# Nanobody replacements against an NlpC/P60 family protein

The target is an NlpC/P60 family protein from Selenomonadales, or possibly one domain of it: MPAISDLVGKPFLDDAMGPDSYCCWGLAVEVFRRFGVCLPDYRAACASVASGIAEKGGEWVRCGGEMPVPALMLFTTAGICDHVGVYLGSEKFIHAHEMGGVTVVPTNHIFWKKRIEGYYRPGWLP

The binder starts as this nanobody, numbered sequentially along its chain: QVQLQESGGGLVQPGGSLRLSCAASGRLINIVSMSWFRQAPGKEREFVATARVLDGSLFYADSVQGRFTVSRDNAKNTVYLQMNSLKPEDTAVYYCAIIKLDDDLISEIYWGQGTQVTVSS

Folding the sequences together gives this model.
């Protein structure tokens, strides 16, 4: 796993793509880049990216069974898919969120586990 | 366990200054950042400033850039927020936050109880 602990504690800002601050999508792009994967330039707000992937799939493949590393995680609020994070393996994910900025969170976290919509991998990769 | 105690809030006129302090105690191992957030009535909590421990970097929200300064006292595990040129829109409860990493690289976030800042003529 590439180094990611230097990202922890950076603040959340809307539309931020790093290196000083991140929105949820901006952080996902940076984490995937560290794993050697370039993500598409969606030019959309984090919530629009999340809902678009959940509803249409497009280039993303929803994972079943064993989860790859990295995987994109989608999250819902009140049934609406509006947030993303990145699965790091070992039952943890990293995300940027307004409440705390960039953090690493266990997948069984009492607040977040109920909000996991699913795990996705880039469909253009094997 | 980490405990955070904010102080220094109060009532100040527009254009005035306040200095907030946040003293941390307890298990202070592997701290990665010490930050300030604020929440105005009827609004969501928003980021104000952060001081990263690893590299000493300082970050500010656009709305406070140039007016607020975050700093740390390494020996006392205390973070400060110097607030200058205060405006009525800076009125909020200000919260201190610390992020530390546990042995499994899971983030632990600790929050203070907040200190009220009111900017009013």
């Amino acid at each position: 796993m590439p180094a990611i602990s230097d990202l922890v504690g950076k603040p959340f800002l809307d539309d931020a793509m790093g290196p000083d601050s991140y929105c949820c999508w901006g952080l996902a792009v940076e984490v995937f880049r560290r794993f050697g994967v370039c993500l598409p330039d969606y030019r959309a707000a984090c919530a629009s990216v999340a809902s678009g992937i959940a509803e249409k799939g497009g280039e993303w493949v929803r994972c079943g069974g064993e989860m790859p590393v990295p995987a994109l995680m989608l999250f819902t609020t009140a049934g609406i898919c509006d947030h993303v994070g990145v699965y790091l393996g070992s039952e943890k994910f990293i995300h940027a969120h307004e409440m705390g900025g960039v953090t690493v969170v266990p997948t069984n976290h009492i607040f977040w586990k109920k909000r996991i919509e699913g795990y996705y991998r880039p469909g253009w990769l094997p | 366990q980490v405990q955070l105690q904010e102080s220094g809030g109060g009532l100040v006129q527009p254009g005035g200054s306040l200095r907030l302090s946040c003293a941390a105690s307890g298990r202070l191992i592997n701290i990665v950042s010490m930050s300030w957030f604020r929440q105005a009535p009827g609004k969501e909590r928003e980021f104000v400033a952060t001081a990263r421990v690893l590299d000493g970097s300082l970050f500010y929200a656009d709305s406070v850039q140039g007016r607020f300064t975050v700093s740390r006292d390494n020996a006392k595990n205390t973070v400060y927020l110097q607030m200058n040129s205060l405006k009525p829109e800076d009125t909020a409860v200000y919260y201190c936050a610390i992020i530390k990493l546990d042995d499994d690289l899971i983030s632990e976030i600790y929050w203070g109880q907040g200190t009220q800042v009111t900017v009013s003529s």

Every structure and binding outcome here is computed, not measured.

## Aspartate in place of Gly56

Which is predicted to bind more tightly, the starting nanobody or a mutant with aspartate in place of Gly56? Neither; they look about equivalent. Both residues at this CDR2 position lack a steady contact with the target, so the added charge has no obvious partner. The binder's Trp111 gains a contact with the target's Met99, but the starting design remains the current lead.

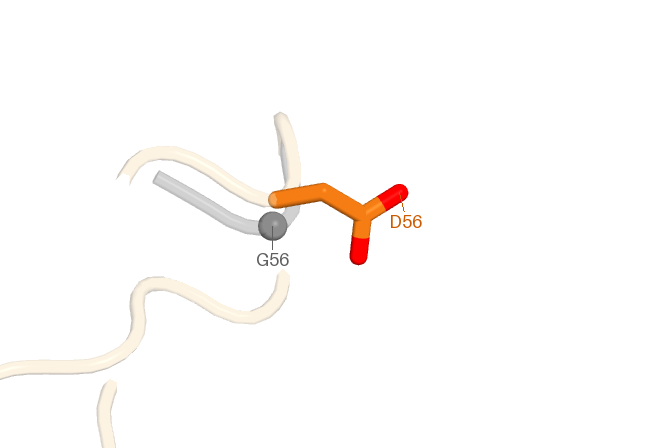
Aspartate in place of Gly56 is shown with no target residue near enough to draw; close-ups use gray for old side chains, orange for new ones and blue for the target. In every panel, a dashed line is a polar contact in that particular model; a bond that most other predictions lack is treated as absent in the text.

## Threonine in place of Phe59

Is threonine in place of Phe59 bad news for predicted binding? No, it is good news. In CDR2, phenylalanine lies against the target's Pro11 and Asp20, while threonine keeps only Pro11. Meanwhile, the binder's Ser33 reaches the target's Gly9, and its Phe47 reaches the target's Leu13. Removing the ring may let these neighbors settle closer. This mutant becomes the current lead.

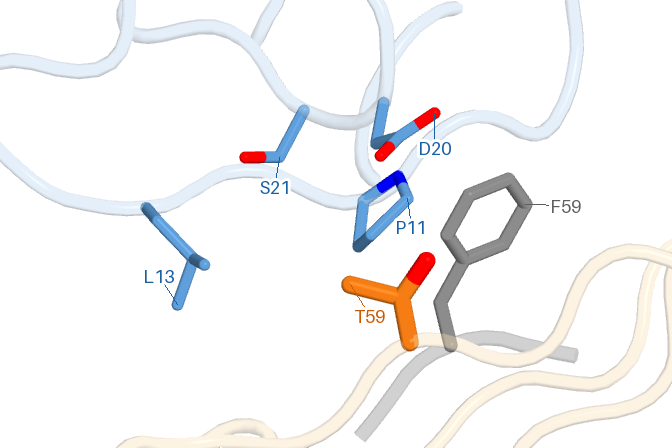
Threonine in place of Phe59 is shown with the target's Pro11, Leu13 and Asp20.

## Serine in place of Thr50, asparagine in place of Arg52, tyrosine in place of Thr59

Do these three CDR2 replacements compromise modelled binding? Yes, they do, and the current lead stays. Thr50 rests on the target's Pro11, whereas serine only grazes it and Gly9. Arg52 hydrogen-bonds to the target's backbone at Asp6 and Val8 and lies along Lys10, whereas asparagine just brushes Asp6.

Tyr59 adds the target's Asp20 to its Pro11 contact, and the binder's Leu101 gains the target's Ser5. However, the binder's Phe47 loses the target's Leu13, again suggesting that a ring at 59 hinders it. Any of the three could contribute to the decline.

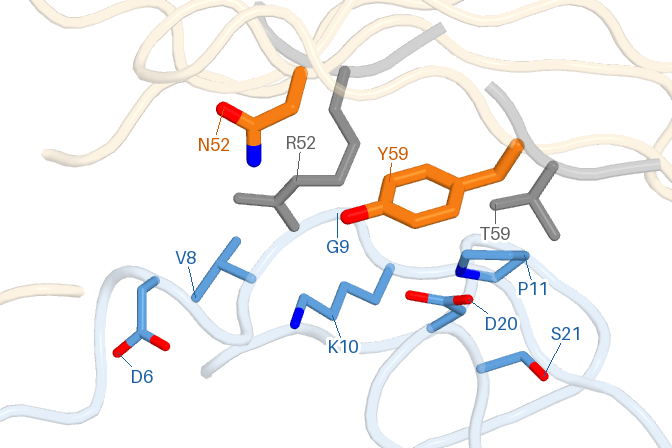
Asparagine in place of Arg52 and tyrosine in place of Thr59 appear with the target's Asp6, Val8, Lys10, Pro11 and Asp20.

## Glycine in place of Arg52, tyrosine in place of Leu101, threonine in place of Ile106

Does this combination improve the fit to the target? No, predicted binding is far worse, and the mutant cannot be placed reliably. Glycine removes the side chain that hydrogen-bonds to the target's backbone. In CDR3, tyrosine brings a large ring where leucine meets the target's Val8, and threonine offers less nonpolar surface where isoleucine meets the target's Lys92 and Pro106. Each is a plausible cost, and none is kept.

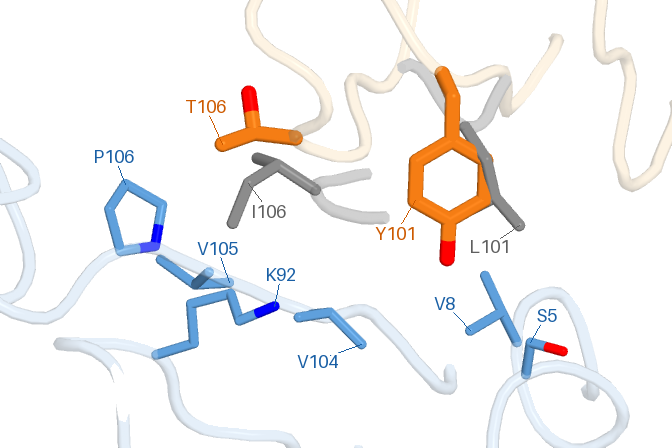
Threonine in place of Ile106 and tyrosine in place of Leu101 are laid onto the current lead's pose, beside the target's Val8, Lys92 and Pro106.

## Leucine in place of Ile99

Which should bind more tightly in the model, the current lead or a mutant with leucine in place of Ile99? The current lead does, and it stays. This CDR3 isoleucine lightly touches the target's Val8, Gly9, Gly100, Val102 and Thr103. Leucine presses more firmly on Val8 and Thr103, but the binder's Ser33 loses the target's Gly9. The two side chains are isomers, so the branch position probably affects how the surrounding residues sit.

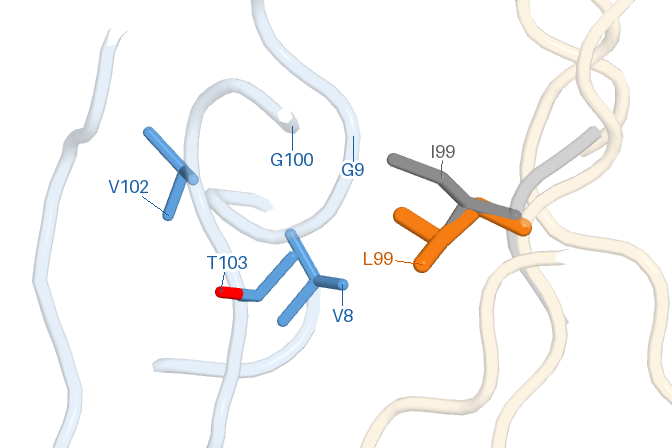
Leucine in place of Ile99 is shown with the target's Val8, Gly9 and Thr103.

## Methionine in place of Val32, asparagine in place of Ser33, leucine in place of Ile106

Are these three replacements bad news for computed binding? No, they are good news, and all pass into the current lead. In CDR1, methionine keeps valine's contact with the target's Val8. Asparagine touches the target's Gly9 as serine does, and its amide adds a hydrogen bond to that residue's backbone.

In CDR3, leucine retains the target's Lys92 and Pro106 and adds Val104 and Val105, covering more of a largely nonpolar stretch of strand. Both gains make chemical sense, but the credit cannot be divided among the three replacements.

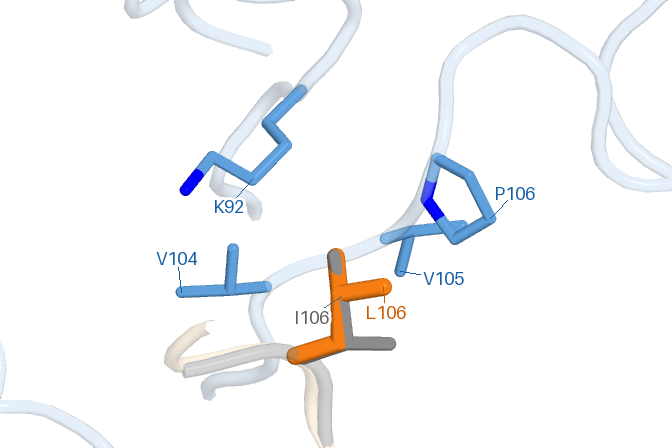
Leucine in place of Ile106 is shown with the target's Lys92, Val104, Val105 and Pro106.

## Alanine in place of Thr59, phenylalanine in place of Ile99, phenylalanine in place of Leu106

Does this set compromise predicted binding? Yes, severely, and no trustworthy complex emerges. Alanine offers the target's Pro11 less surface than threonine does. The two rings may crowd sites that suit aliphatic side chains, one near the target's Val8 and Gly9, the other against its Lys92 and Val104 to Pro106. The current lead is unchanged.

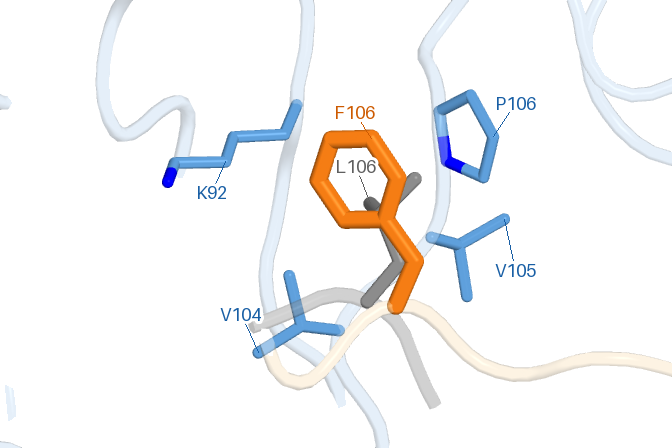
Phenylalanine in place of Leu106 is shown with the target's Lys92, Val104, Val105 and Pro106.

## Phenylalanine in place of Leu101

Does phenylalanine in place of Leu101 improve complementarity? No, modelled binding falls sharply, leaving the nanobody's position uncertain. Leucine sits against the target's Val8, and phenylalanine is also hydrophobic, so the likely problem is its size or flat shape. This lone replacement suggests that the earlier tyrosine here was also a liability. The current lead keeps leucine.

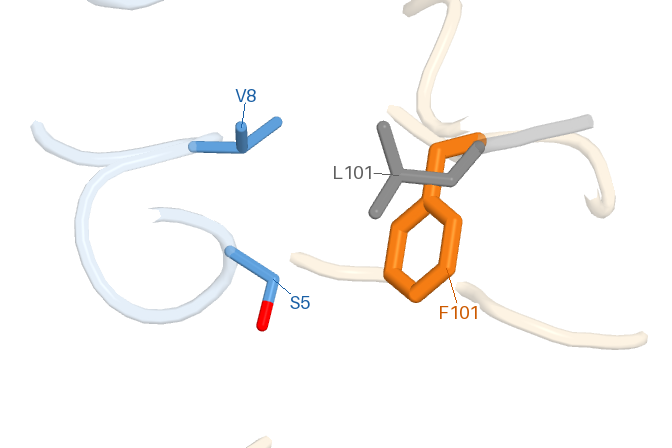
Phenylalanine in place of Leu101 is shown with the target's Ser5 and Val8.

## Glycine in place of Asn33, serine in place of Ile109

Between this mutant and the current lead, which is expected to bind more tightly? The current lead, by a wide margin; the mutant has no dependable binding mode and is dropped. Glycine cannot supply asparagine's side-chain hydrogen bond to the target's Gly9. Serine lacks the hydrocarbon bulk that CDR3's Ile109 sets against the target's Thr103. Either loss could matter.

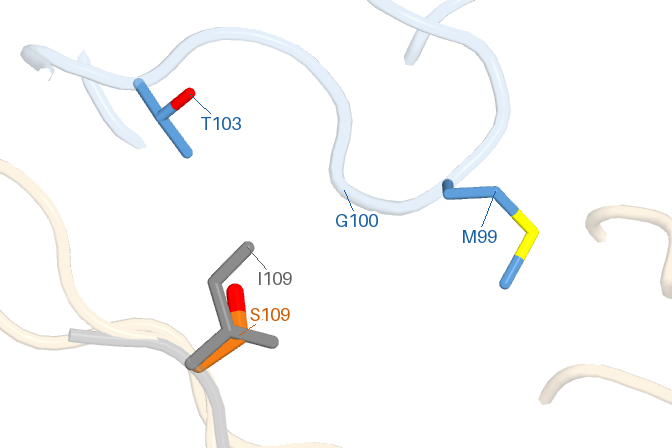
Serine in place of Ile109 is laid onto the current lead's pose, near the target's Met99, Gly100 and Thr103.

## Isoleucine in place of Arg52, aspartate in place of Gly56

Is this pair bad news for predicted binding? No, it is good news, and both replacements join the current lead. Isoleucine gives up arginine's hydrogen bonds to the target's Asp6 and Val8 but keeps the Lys10 contact. The binder's Leu54 now also reaches the target's Asp6.

Asp56 still has no steady partner and made little difference alone in the starting design, so isoleucine is the likelier cause. It may suit the hydrocarbon stem of the target's Lys10 without bringing a second positive charge close.

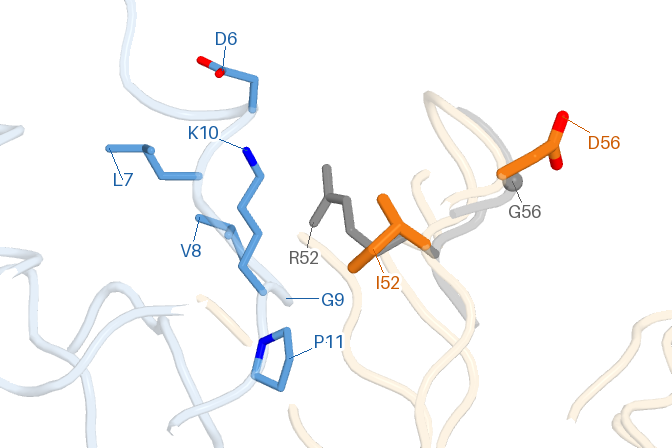
Isoleucine in place of Arg52 and aspartate in place of Gly56 appear with the target's Asp6, Val8 and Lys10.

## Alanine in place of Met32, arginine in place of Ser57, phenylalanine in place of Thr59

Do these replacements compromise computed binding? Yes, greatly, so none is kept. Alanine still touches the target's Val8, though with a much smaller side chain. In CDR2, Ser57 has no steady contact, while arginine forms a salt bridge with the target's Asp20. Phe59 also reaches Asp20, alongside Pro11.

However, the binder's Phe47 loses the target's Leu13, as with earlier rings at 59, and its Leu54 loses the target's Asp6. A new salt bridge does not guarantee a better interface overall.

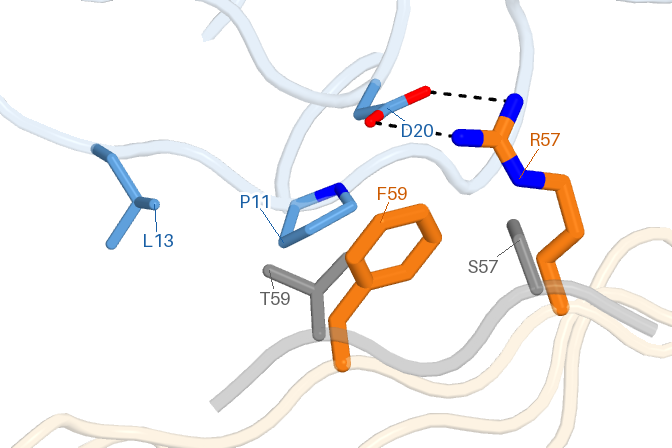
Phenylalanine in place of Thr59 and arginine in place of Ser57 appear with the target's Pro11, Leu13 and Asp20.

## Serine in place of Leu105, glutamine in place of Leu106

Do these CDR3 replacements improve the match to the target? No, predicted binding is much worse, with no reliable docking, and the current lead stands. Leu105 only skims the target's Val104, but Leu106 covers its Lys92 and Val104 to Pro106. Polar side chains probably suit this patch poorly, since burying them costs favorable interactions with water.

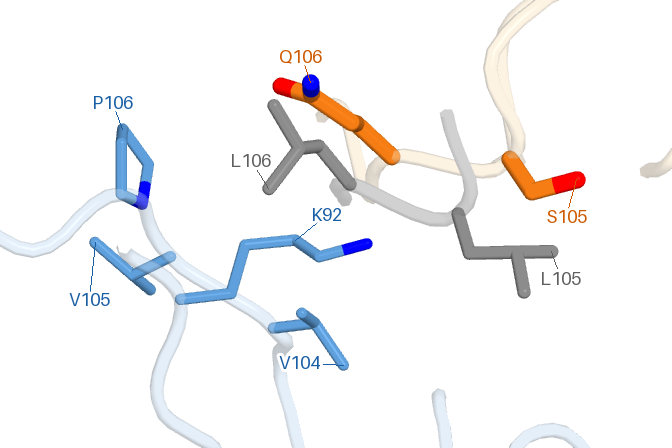
Glutamine in place of Leu106 and serine in place of Leu105 are laid onto the current lead's pose, beside the target's Lys92 and Val104 to Pro106.

## Tyrosine in place of Leu54, arginine in place of Ile99

Which does the model favor for tighter binding, this mutant or the current lead? The current lead, by far; the mutant's placement is unresolved, and it is set aside. Tyrosine adds bulk where CDR2's Leu54 meets the target's Asp6. Arginine puts a long, charged side chain where Ile99 now rests on the target's Gly9. Position 99 is sensitive even to leucine, which makes arginine a suspect without clearing tyrosine.

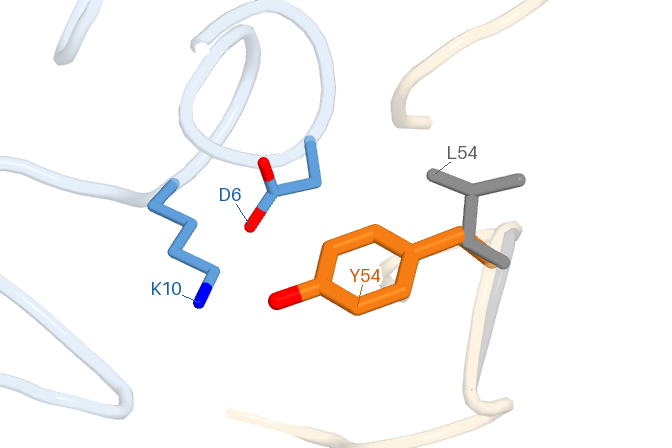
Tyrosine in place of Leu54 is laid onto the current lead's pose, beside the target's Asp6 and Lys10.

## Alanine in place of Met32, arginine in place of Ile52

Is this combination bad news for modelled binding? Yes, very bad news, and it is not carried forward. Alanine keeps methionine's contact with the target's Val8. Arginine keeps isoleucine's contact with the target's Lys10 and restores the hydrogen bonds to its Asp6 and Val8 backbone. These contacts do not explain the drop. Alanine appears in two much poorer mutants, hinting that bulk at 32 matters, but it is never tested alone.

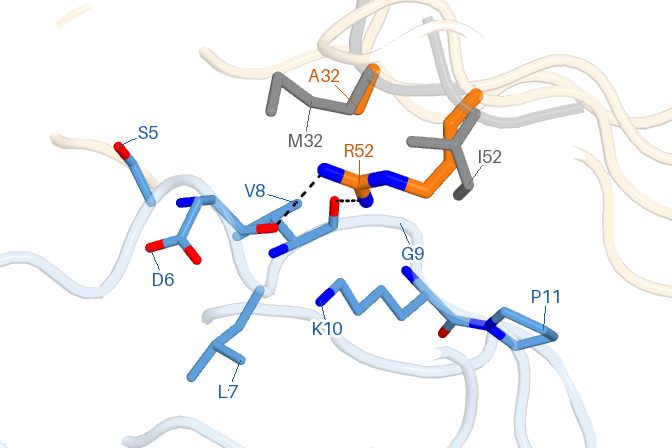
Arginine in place of Ile52 and alanine in place of Met32 appear with the target's Asp6, Val8 and Lys10.

## Tyrosine in place of Thr50, threonine in place of Leu101, glutamine in place of Leu106

Does this trio compromise predicted binding? Yes, heavily, and the model finds no convincing arrangement. Tyrosine may be too large for threonine's spot against the target's Pro11. The other two replacements put polar groups where leucines cover the target's Val8 and Val104 to Pro106. Their separate effects are unknown, and the current lead stays.

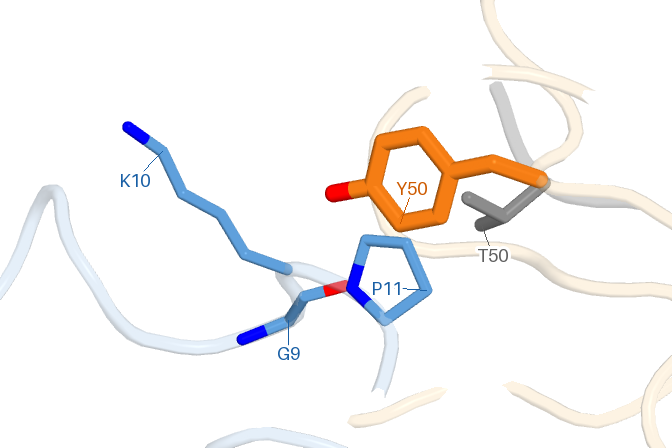
Tyrosine in place of Thr50 is laid onto the current lead's pose, near the target's Gly9, Lys10 and Pro11.

## The resulting nanobody

The best design carries Met32, Asn33, Ile52, Asp56, Thr59 and Leu106. It is predicted to bind far better than the start, with a confidently modelled interface.

Its sequence is: QVQLQESGGGLVQPGGSLRLSCAASGRLINIMNMSWFRQAPGKEREFVATAIVLDDSLTYADSVQGRFTVSRDNAKNTVYLQMNSLKPEDTAVYYCAIIKLDDDLLSEIYWGQGTQVTVSS

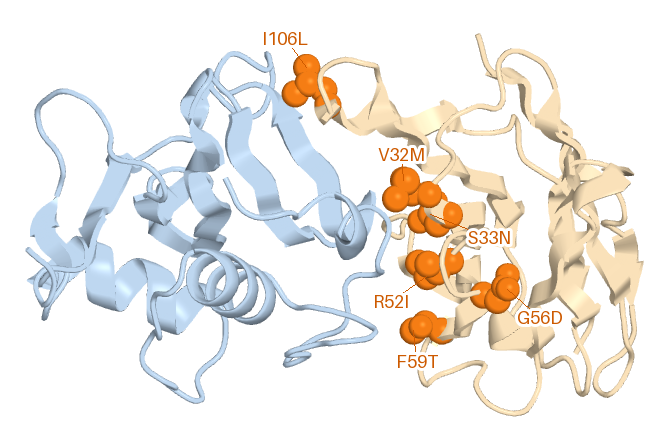
The whole complex shows the target in pale blue, the binder in pale orange and side chains that differ from the start as orange spheres.

## What this target wants from a binder

Along the target's Asp6 to Leu13, the predictions favor closely fitted, mostly nonpolar side chains. The binder's Met32 and Leu101 cover Val8, its Leu54 meets Asp6, and its Ile52 lies against Lys10. At the target's Gly9, the binder's Ile99 supplies a branched surface and its Asn33 a hydrogen bond. Compact threonines at binder positions 50 and 59 suit the target's Pro11, while the binder's Phe47 spans Pro11 and Leu13.

At the target's strands, the predictions favor the binder's Leu106 over Lys92 and Val104 to Pro106, and its Ile109 against Thr103. The binder's Asp104 and Ser107 hydrogen-bond to the target's Lys92 and Val104, respectively, and its framework residues Phe37, Arg45 and Trp111 surround the target's Met99. These five are never varied, so their importance is untested.

The clearest things to avoid, according to the predictions, are phenylalanine at binder positions 59 and 101 and leucine at 99. Combined replacements also caution against alanine at 32, rings or charge at 99, and rings or polar groups at 106. Overall, the predictions favor a snug fit over extra hydrogen bonds or salt bridges that come at the expense of neighboring contacts.